The target is an excisionase family DNA binding protein from Pseudonocardia.

Target sequence: MSSCGSSASNRIDPVADRAEHAAVGRPDDQPLLTTAELARRLNVTSGTVQRWVRTGRIRPTLVTPGNQFRFNLDDVLEQLSQPRKRPD

Starting nanobody, numbered sequentially: QVQLQESGGGLVQAGGSLRLSCAASAALSANTLTGWYRQAPGKERAAAAAALGPGGQVAADSVKGRFTISRDNAKNTVYLQMNSLKPEDTAVYYCAAMDLLDLERRYWGQGTQVTVSS

Backbone model:
């Protein structure tokens, strides 16, 4: 269930990919991006994206078994638009 | 330092449309994430409604398909087109801009009231 869609298909049920806080169903309109692809889309360097993740400014949509980040572009833009670092 | 000034708010009936403008006092870079935030009556904090940056725009689920951001670099102005307005869209709307290369450099406008009556 969690690894791939089944050929019976169609249990449209949940997608639980990597535990509950990483399990995001694949939207049919938003491919996940690598760090390099995200950097290119945002016109920044991959090092900048890696720094954002390391400092907690953004969280990846998932982390592959090989420890590679994947991002949803809309989710990253939403996270960057939030005033998360407000001192309060 | 960049200053932002919103305009275009007002009273509108449900189902109507409004376009907000956000004029920047200086040119915004191509690496600028611009956004519109709104604070509804009784809420303590403003929430993001929509944002536009390199690579595209996003909108909160409650306004997706109804709100669209655009940017006119020749006029240093960002717009929020709001269609199919609902009473729950009533809020003070704020414009903000942030440089993606320097995330501590954020600029906020002063807000414009939008009231949607039924």
């Amino acid at each position: 269930m969690s690894s791939c869609g089944s050929s019976a298909s169609n249990r449209i049920d949940p997608v639980a990919d990597r535990a509950e806080h990483a399990a995001v169903g694949r939207p049919d309109d938003q491919p996940l991006l690598t760090t390099a692809e995200l950097a290119r889309r945002l016109n920044v360097t991959s090092g900048t994206v890696q720094r954002w993740v390391r400092t907690g400014r953004i969280r990846p949509t998932l982390v592959t078994p090989g420890n590679q980040f994947r991002f949803n572009l809309d989710d990253v833009l939403e996270q960057l638009s939030q005033p998360r670092k407000r001192p309060d | 330092q960049v200053q932002l000034q919103e305009s275009g708010g007002g009273l509108v009936q449900a189902g109507g449309s409004l376009r907000l403008s956000c004029a920047a006092s200086a040119a915004l870079s191509a690496n600028t994430l611009t956004g519109w935030y709104r604070q509804a009556p009784g809420k303590e904090r403003a929430a993001a409604a929509a944002a536009l940056g390199p690579g595209g725009q996003v909108a909160a689920d409650s306004v997706k398909g109804r709100f669209t951001i655009s940017r006119d670099n020749a006029k240093n102005t960002v717009y929020l087109q709001m269609n199919s307005l609902k009473p729950e869209d009533t809020a003070v709307y704020y414009c903000a801009a942030m440089d993606l290369l320097d995330l501590e450099r954020r600029y906020w406008g002063q807000g414009t009231q939008v009231t949607v009556s039924s």

Every structure and outcome here is a computer prediction, with nothing measured in a lab.

Q: Binder G55, in CDR2, shares a backbone hydrogen bond with target R41, and M98, in CDR3, rests on target L80. What do G55→W and M98→Y do to binding?

A: They weaken predicted binding, so the starting design remains the incumbent. No reliable pose emerges; one or both rings may be too bulky.

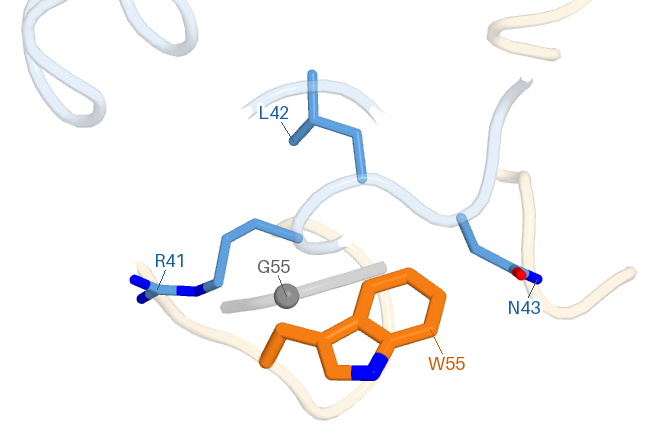
G55→W beside target R41, L42 and N43, with old side chains gray, new ones orange and target residues blue. Here and below, any dashes link polar atoms that lie close in one sampled model; the text goes by what most predictions agree on, which may be fewer bonds.

Q: In CDR3, R106 hydrogen-bonds to the backbone of target Q82. What happens to binding in the R106→W variant?

A: It is predicted to rise, making this the incumbent. The pose shifts, W106 lies against target S81, Q82 and P83, and binder W108 also reaches P83. A broad ring probably covers this stretch better than flexible arginine.

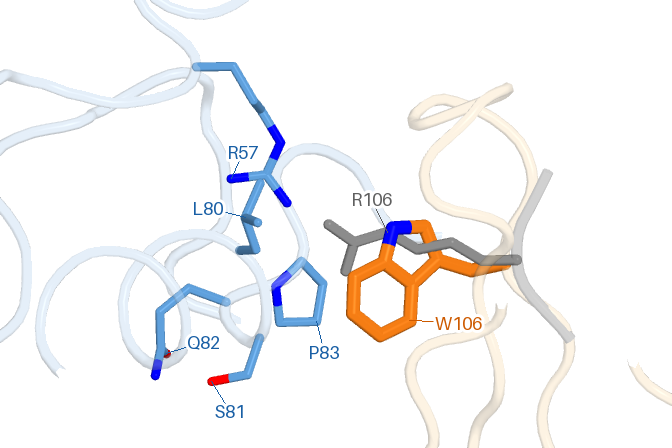
R106→W near target S81, Q82 and P83, with the old binder laid onto the new pose.

Q: Binder N31 hydrogen-bonds to target N43's backbone, G55 grazes target R41, L73 and L77, and L103 contacts target W52, R57 and L80. Before I order N31→T, G55→D and L103→V together, do they hurt binding?

A: No, the prediction is essentially neutral, and the incumbent stays. In a shifted pose, T31 rests on N43, D55 finds no steady partner and V103 loses L80. A new contact between binder L100 and target V44 may compensate.

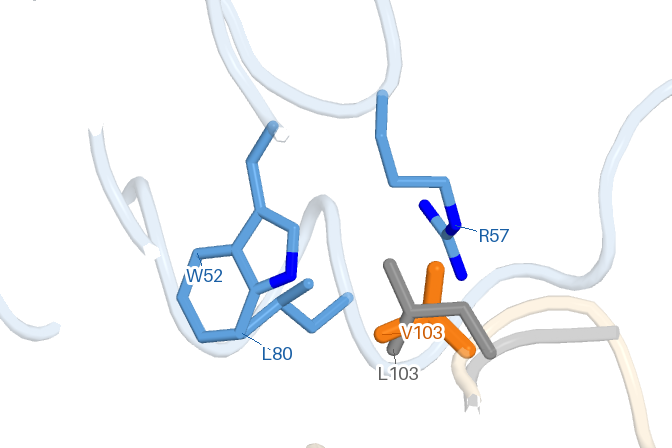
L103→V with target W52, R57 and L80.

Q: Binder W106 covers target S81 through P83. What does W106→Y do to binding?

A: It greatly weakens predicted binding, leaving no dependable pose. Being aromatic is apparently not enough here, though there are no contacts to show why.

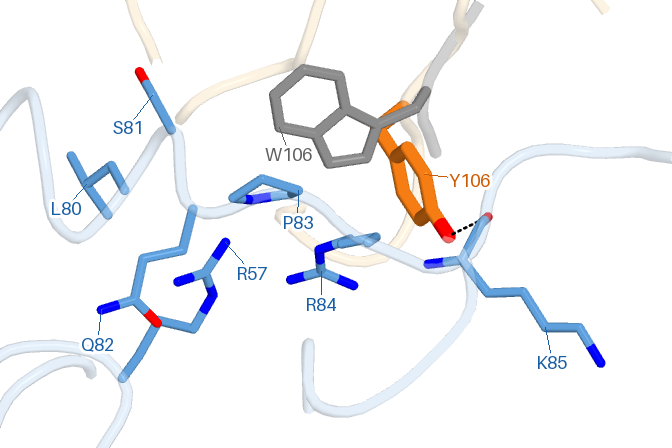
W106→Y beside target R57 and L80 through K85.

Q: Binder A51 brushes target S81, and L100 leans on target W52. What happens with A51→G and L100→F?

A: Predicted binding drops sharply, and the complex cannot be placed reliably. Glycine might loosen CDR2, or phenylalanine might crowd W52.

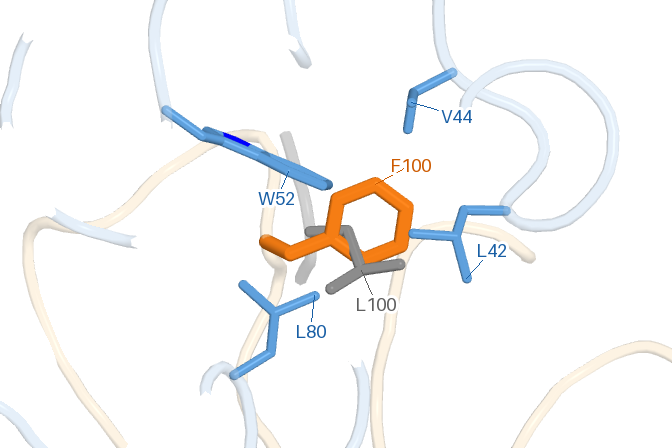
L100→F among target L42, V44, W52 and L80, with the variant laid onto the earlier pose.

Q: Binder A51 skims target S81, while P54 and L101 meet target L42 and V44, respectively. Would A51→P, P54→A and L101→A hurt binding?

A: Yes, modelled binding suffers badly, with no trustworthy pose. Moving a proline could reshape CDR2, and the alanines offer less nonpolar surface, but these effects cannot be separated.

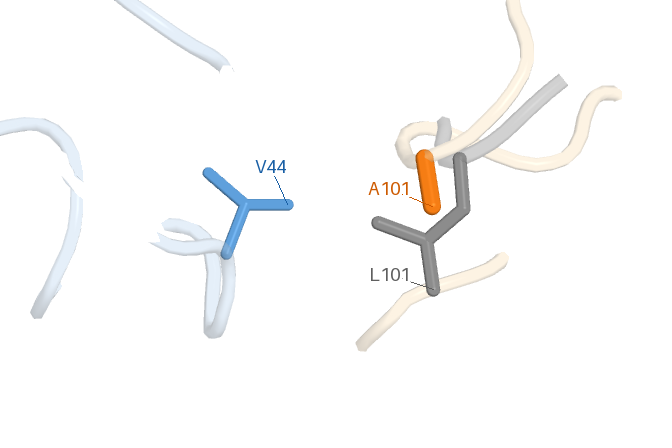
L101→A next to target V44.

Q: In CDR2, G56 only just reaches target L77. What does G56→I do to binding?

A: It strengthens predicted binding and is carried forward. The pose shifts and I56 settles against L77, plausibly burying a hydrophobic surface that glycine cannot cover.

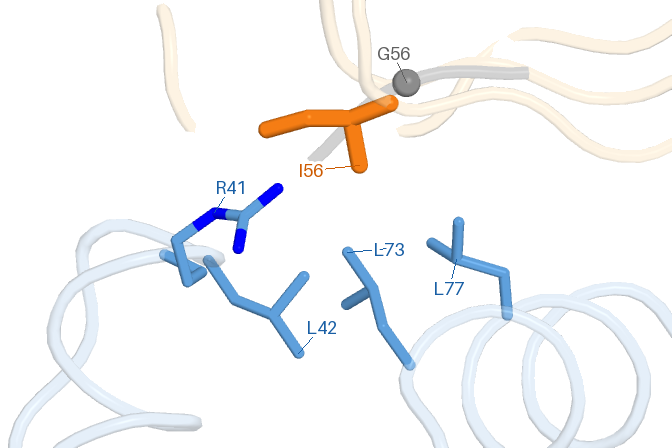
G56→I with target R41, L42, L73 and L77.

Q: Binder L33, in CDR1, contacts target L80 and S81, G55 now has no steady partner, and L103 meets target W52 and R57. What happens with L33→V, G55→Y and L103→Q?

A: Binding is expected to fall. V33 moves to target L77, Y55 stays unengaged, and Q103 keeps W52 while hydrogen-bonding to R57. Binder N31, V58 and L100 gain contacts with target L42, E78 and L80, respectively, but perhaps these cannot replace the packing of the two leucines.

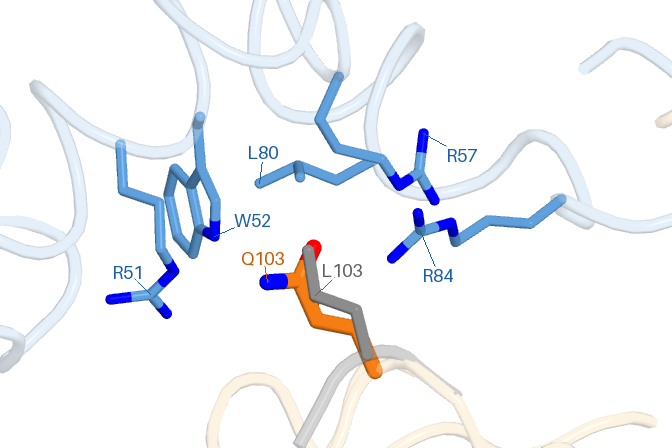
L103→Q near target W52, R57 and L80.

Q: Binder L103 sits against target W52 and R57. Before I order L103→F, does it hurt binding?

A: No, it is computed to be about neutral, so the incumbent stands. F103 keeps both partners, while binder Y37 loses its packing against target S81. The larger ring seems to bring no net benefit.

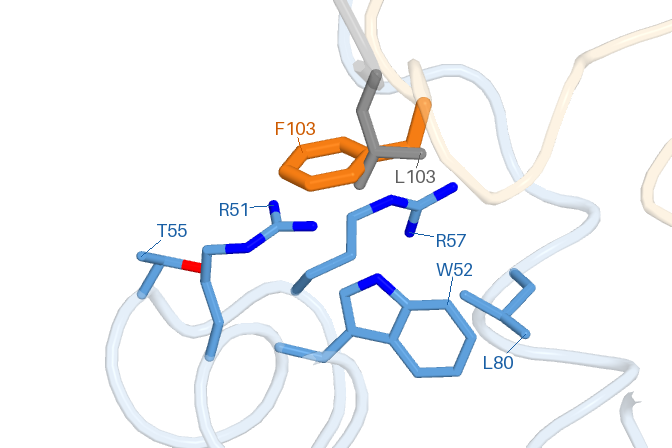
L103→F near target W52, T55 and R57.

Q: Binder L52 contacts target L42, and E104 grazes target R86. What do L52→V and E104→D do to binding?

A: They strengthen predicted binding, and both are kept. V52 touches target L42 and L77, and D104 forms a salt bridge with target R57. Binder I56 gains target R41, L100's backbone hydrogen-bonds to target W52, and W106 loses target Q82. The shorter acid may position its charge better, although either substitution could drive the gain.

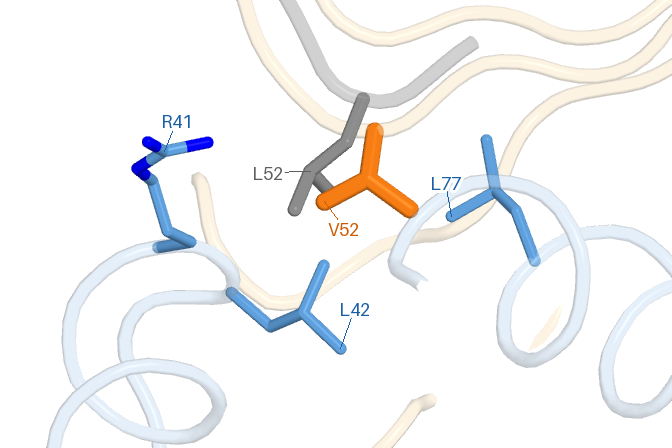
L52→V with target R41, L42 and L77.

Q: Binder Q57 brushes target D74 and L77, D99 has no steady partner, and W106 rests on target S81 and P83. What happens with Q57→S, D99→S and W106→M?

A: Predicted binding goes up, and all three join the incumbent. S57 and S99 gain no contacts, and M106 merely grazes target P87. Binder N31 adds packing against target N43, while M98 draws back from target L80. These contacts do not readily explain the improvement.

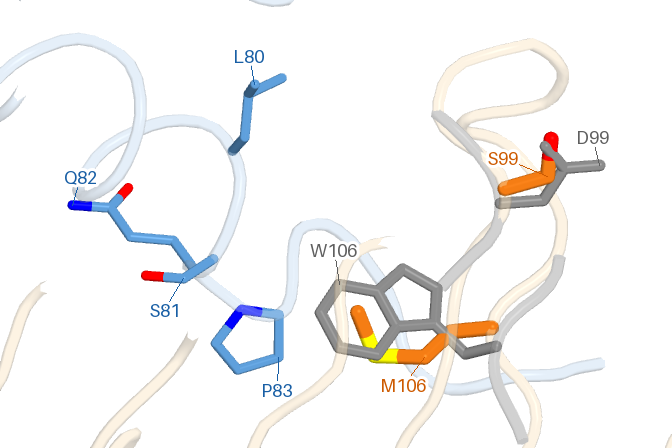
W106→M and D99→S with target L80 through P83.

Q: Binder N31 hydrogen-bonds to and rests on target N43, L101 skims target V44, T48 and R51, and D104 pairs with target R57. Would N31→W, L101→T and D104→E hurt binding?

A: Yes, predicted binding suffers severely. The pose shifts, W31 and E104 lack steady partners, and T101 only brushes V44. Binder I56 and L103 also lose target L77 and L80, respectively. Losing both the hydrogen bond and the salt bridge is a likely cause.

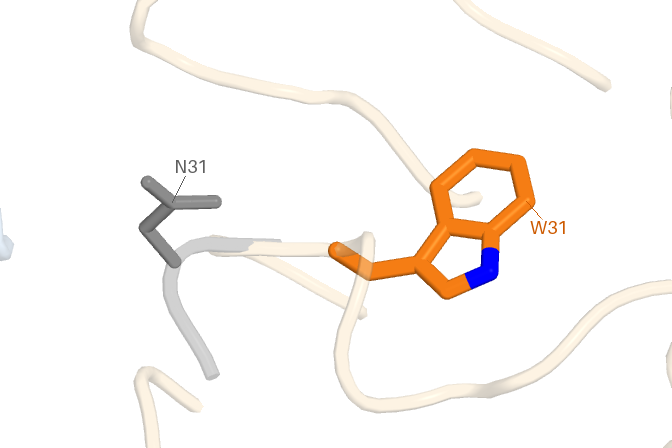
N31→W, with the old binder laid onto the new pose and no target residue near enough to draw.

Q: Binder V52 contacts target L42, S57 lightly touches target D74 and L77, and M98 grazes target L80. What do V52→G, S57→T and M98→V do to binding?

A: They weaken modelled binding drastically, and no credible pose remains. Glycine removes the side chain facing L42, which may matter, though other substitutions accompany it.

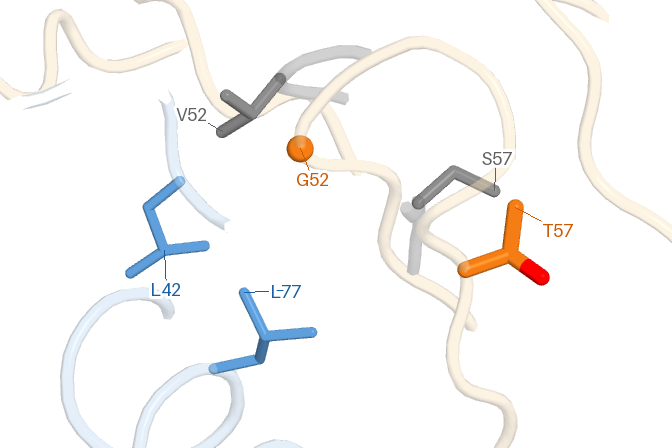
V52→G and S57→T with target L42 and L77.

Q: Binder S57 lies at the fringe of target D74 and L77. What happens with S57→T alone?

A: Predicted binding stays put, as does the incumbent. T57 keeps the same faint contacts, while binder V58 loses D74. This suggests that the preceding loss involves V52→G, M98→V or both.

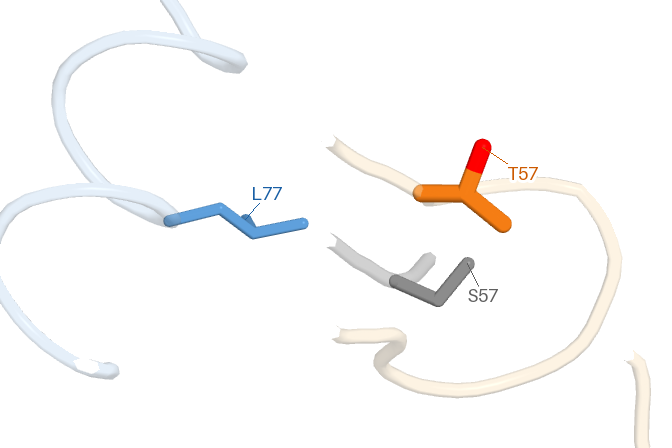
S57→T beside target L77.

Q: Binder L33 contacts target L80 and S81, V52 meets target L42, and L101 brushes target V44, T48 and R51. Before I order L33→R, V52→L and L101→F, do they hurt binding?

A: Yes, computed binding falls steeply, with no reliable pose. Earlier incumbents accommodate leucine at binder position 52, so a charge beside target L80 or the bulk of F101 seems more suspect.

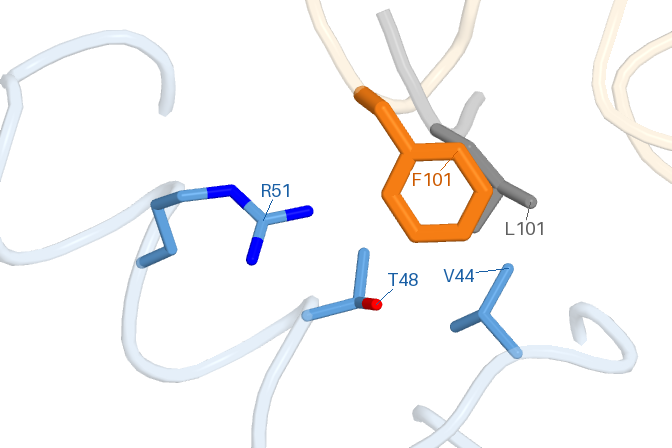
L101→F with target V44, T48 and R51.

Q: Binder L33 rests on target L80 and S81. What does L33→I do to binding?

A: It weakens predicted binding. I33 keeps L80 but trades S81 for target L77. Binder L100 gains target L42, while V52 loses it and I56 loses L77. Branching nearer the backbone probably disturbs neighbouring packing, as valine may also do here.

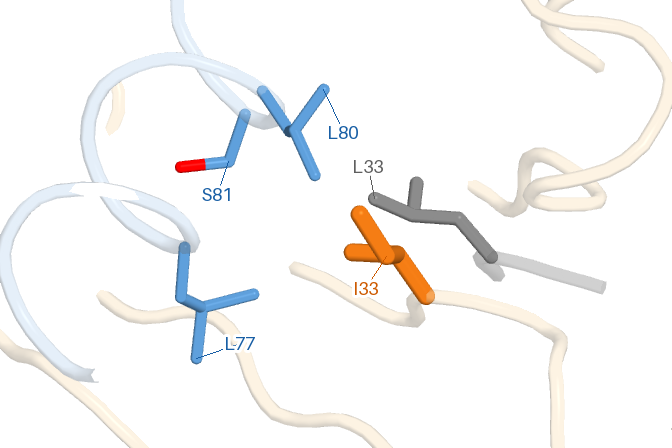
L33→I with target L77, L80 and S81.

The best design carries L52→V, G56→I, Q57→S, D99→S, E104→D and R106→M, and is predicted to bind far better than the start.

Its sequence: QVQLQESGGGLVQAGGSLRLSCAASAALSANTLTGWYRQAPGKERAAAAAAVGPGISVAADSVKGRFTISRDNAKNTVYLQMNSLKPEDTAVYYCAAMSLLDLDRMYWGQGTQVTVSS

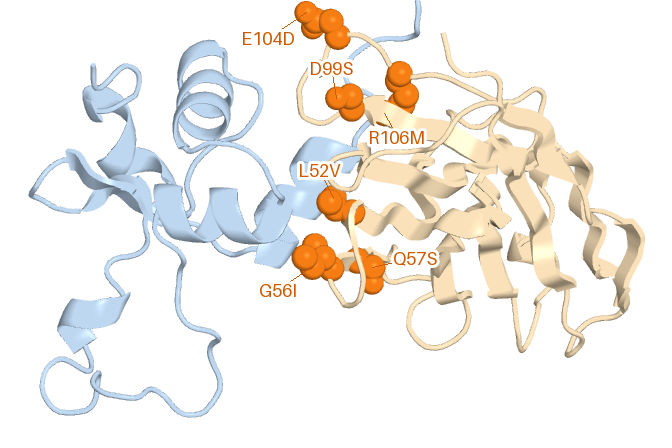
The final complex, with the target pale blue, the binder pale orange and side chains that differ from the start as orange spheres.

The predictions favor closely fitted aliphatic side chains over this target's nonpolar surface. Binder L33 covers target L80 and S81, V52 meets target L42, I56 and V58 share target L77, and L100 and L103 lie against target W52. Single substitutions support leucine over isoleucine at binder position 33 and isoleucine over glycine at 56.

Around that packing, they favor polar anchors: binder N31 and framework Y37 hydrogen-bond to the backbones of target N43 and S81, and the short acid D104 pairs with target R57. Binder Y37 and W108 cover target P83. Binder position 103 tolerates phenylalanine and 57 tolerates threonine, while 106 follows no simple rule, with tryptophan and methionine appearing in improved designs and tyrosine faring very poorly.

The predictions disfavor variants that lose the anchors at binder positions 31 and 104, put a charge at 33, or introduce glycine or proline at 51 or glycine at 52, although each of these warnings rests on combined substitutions.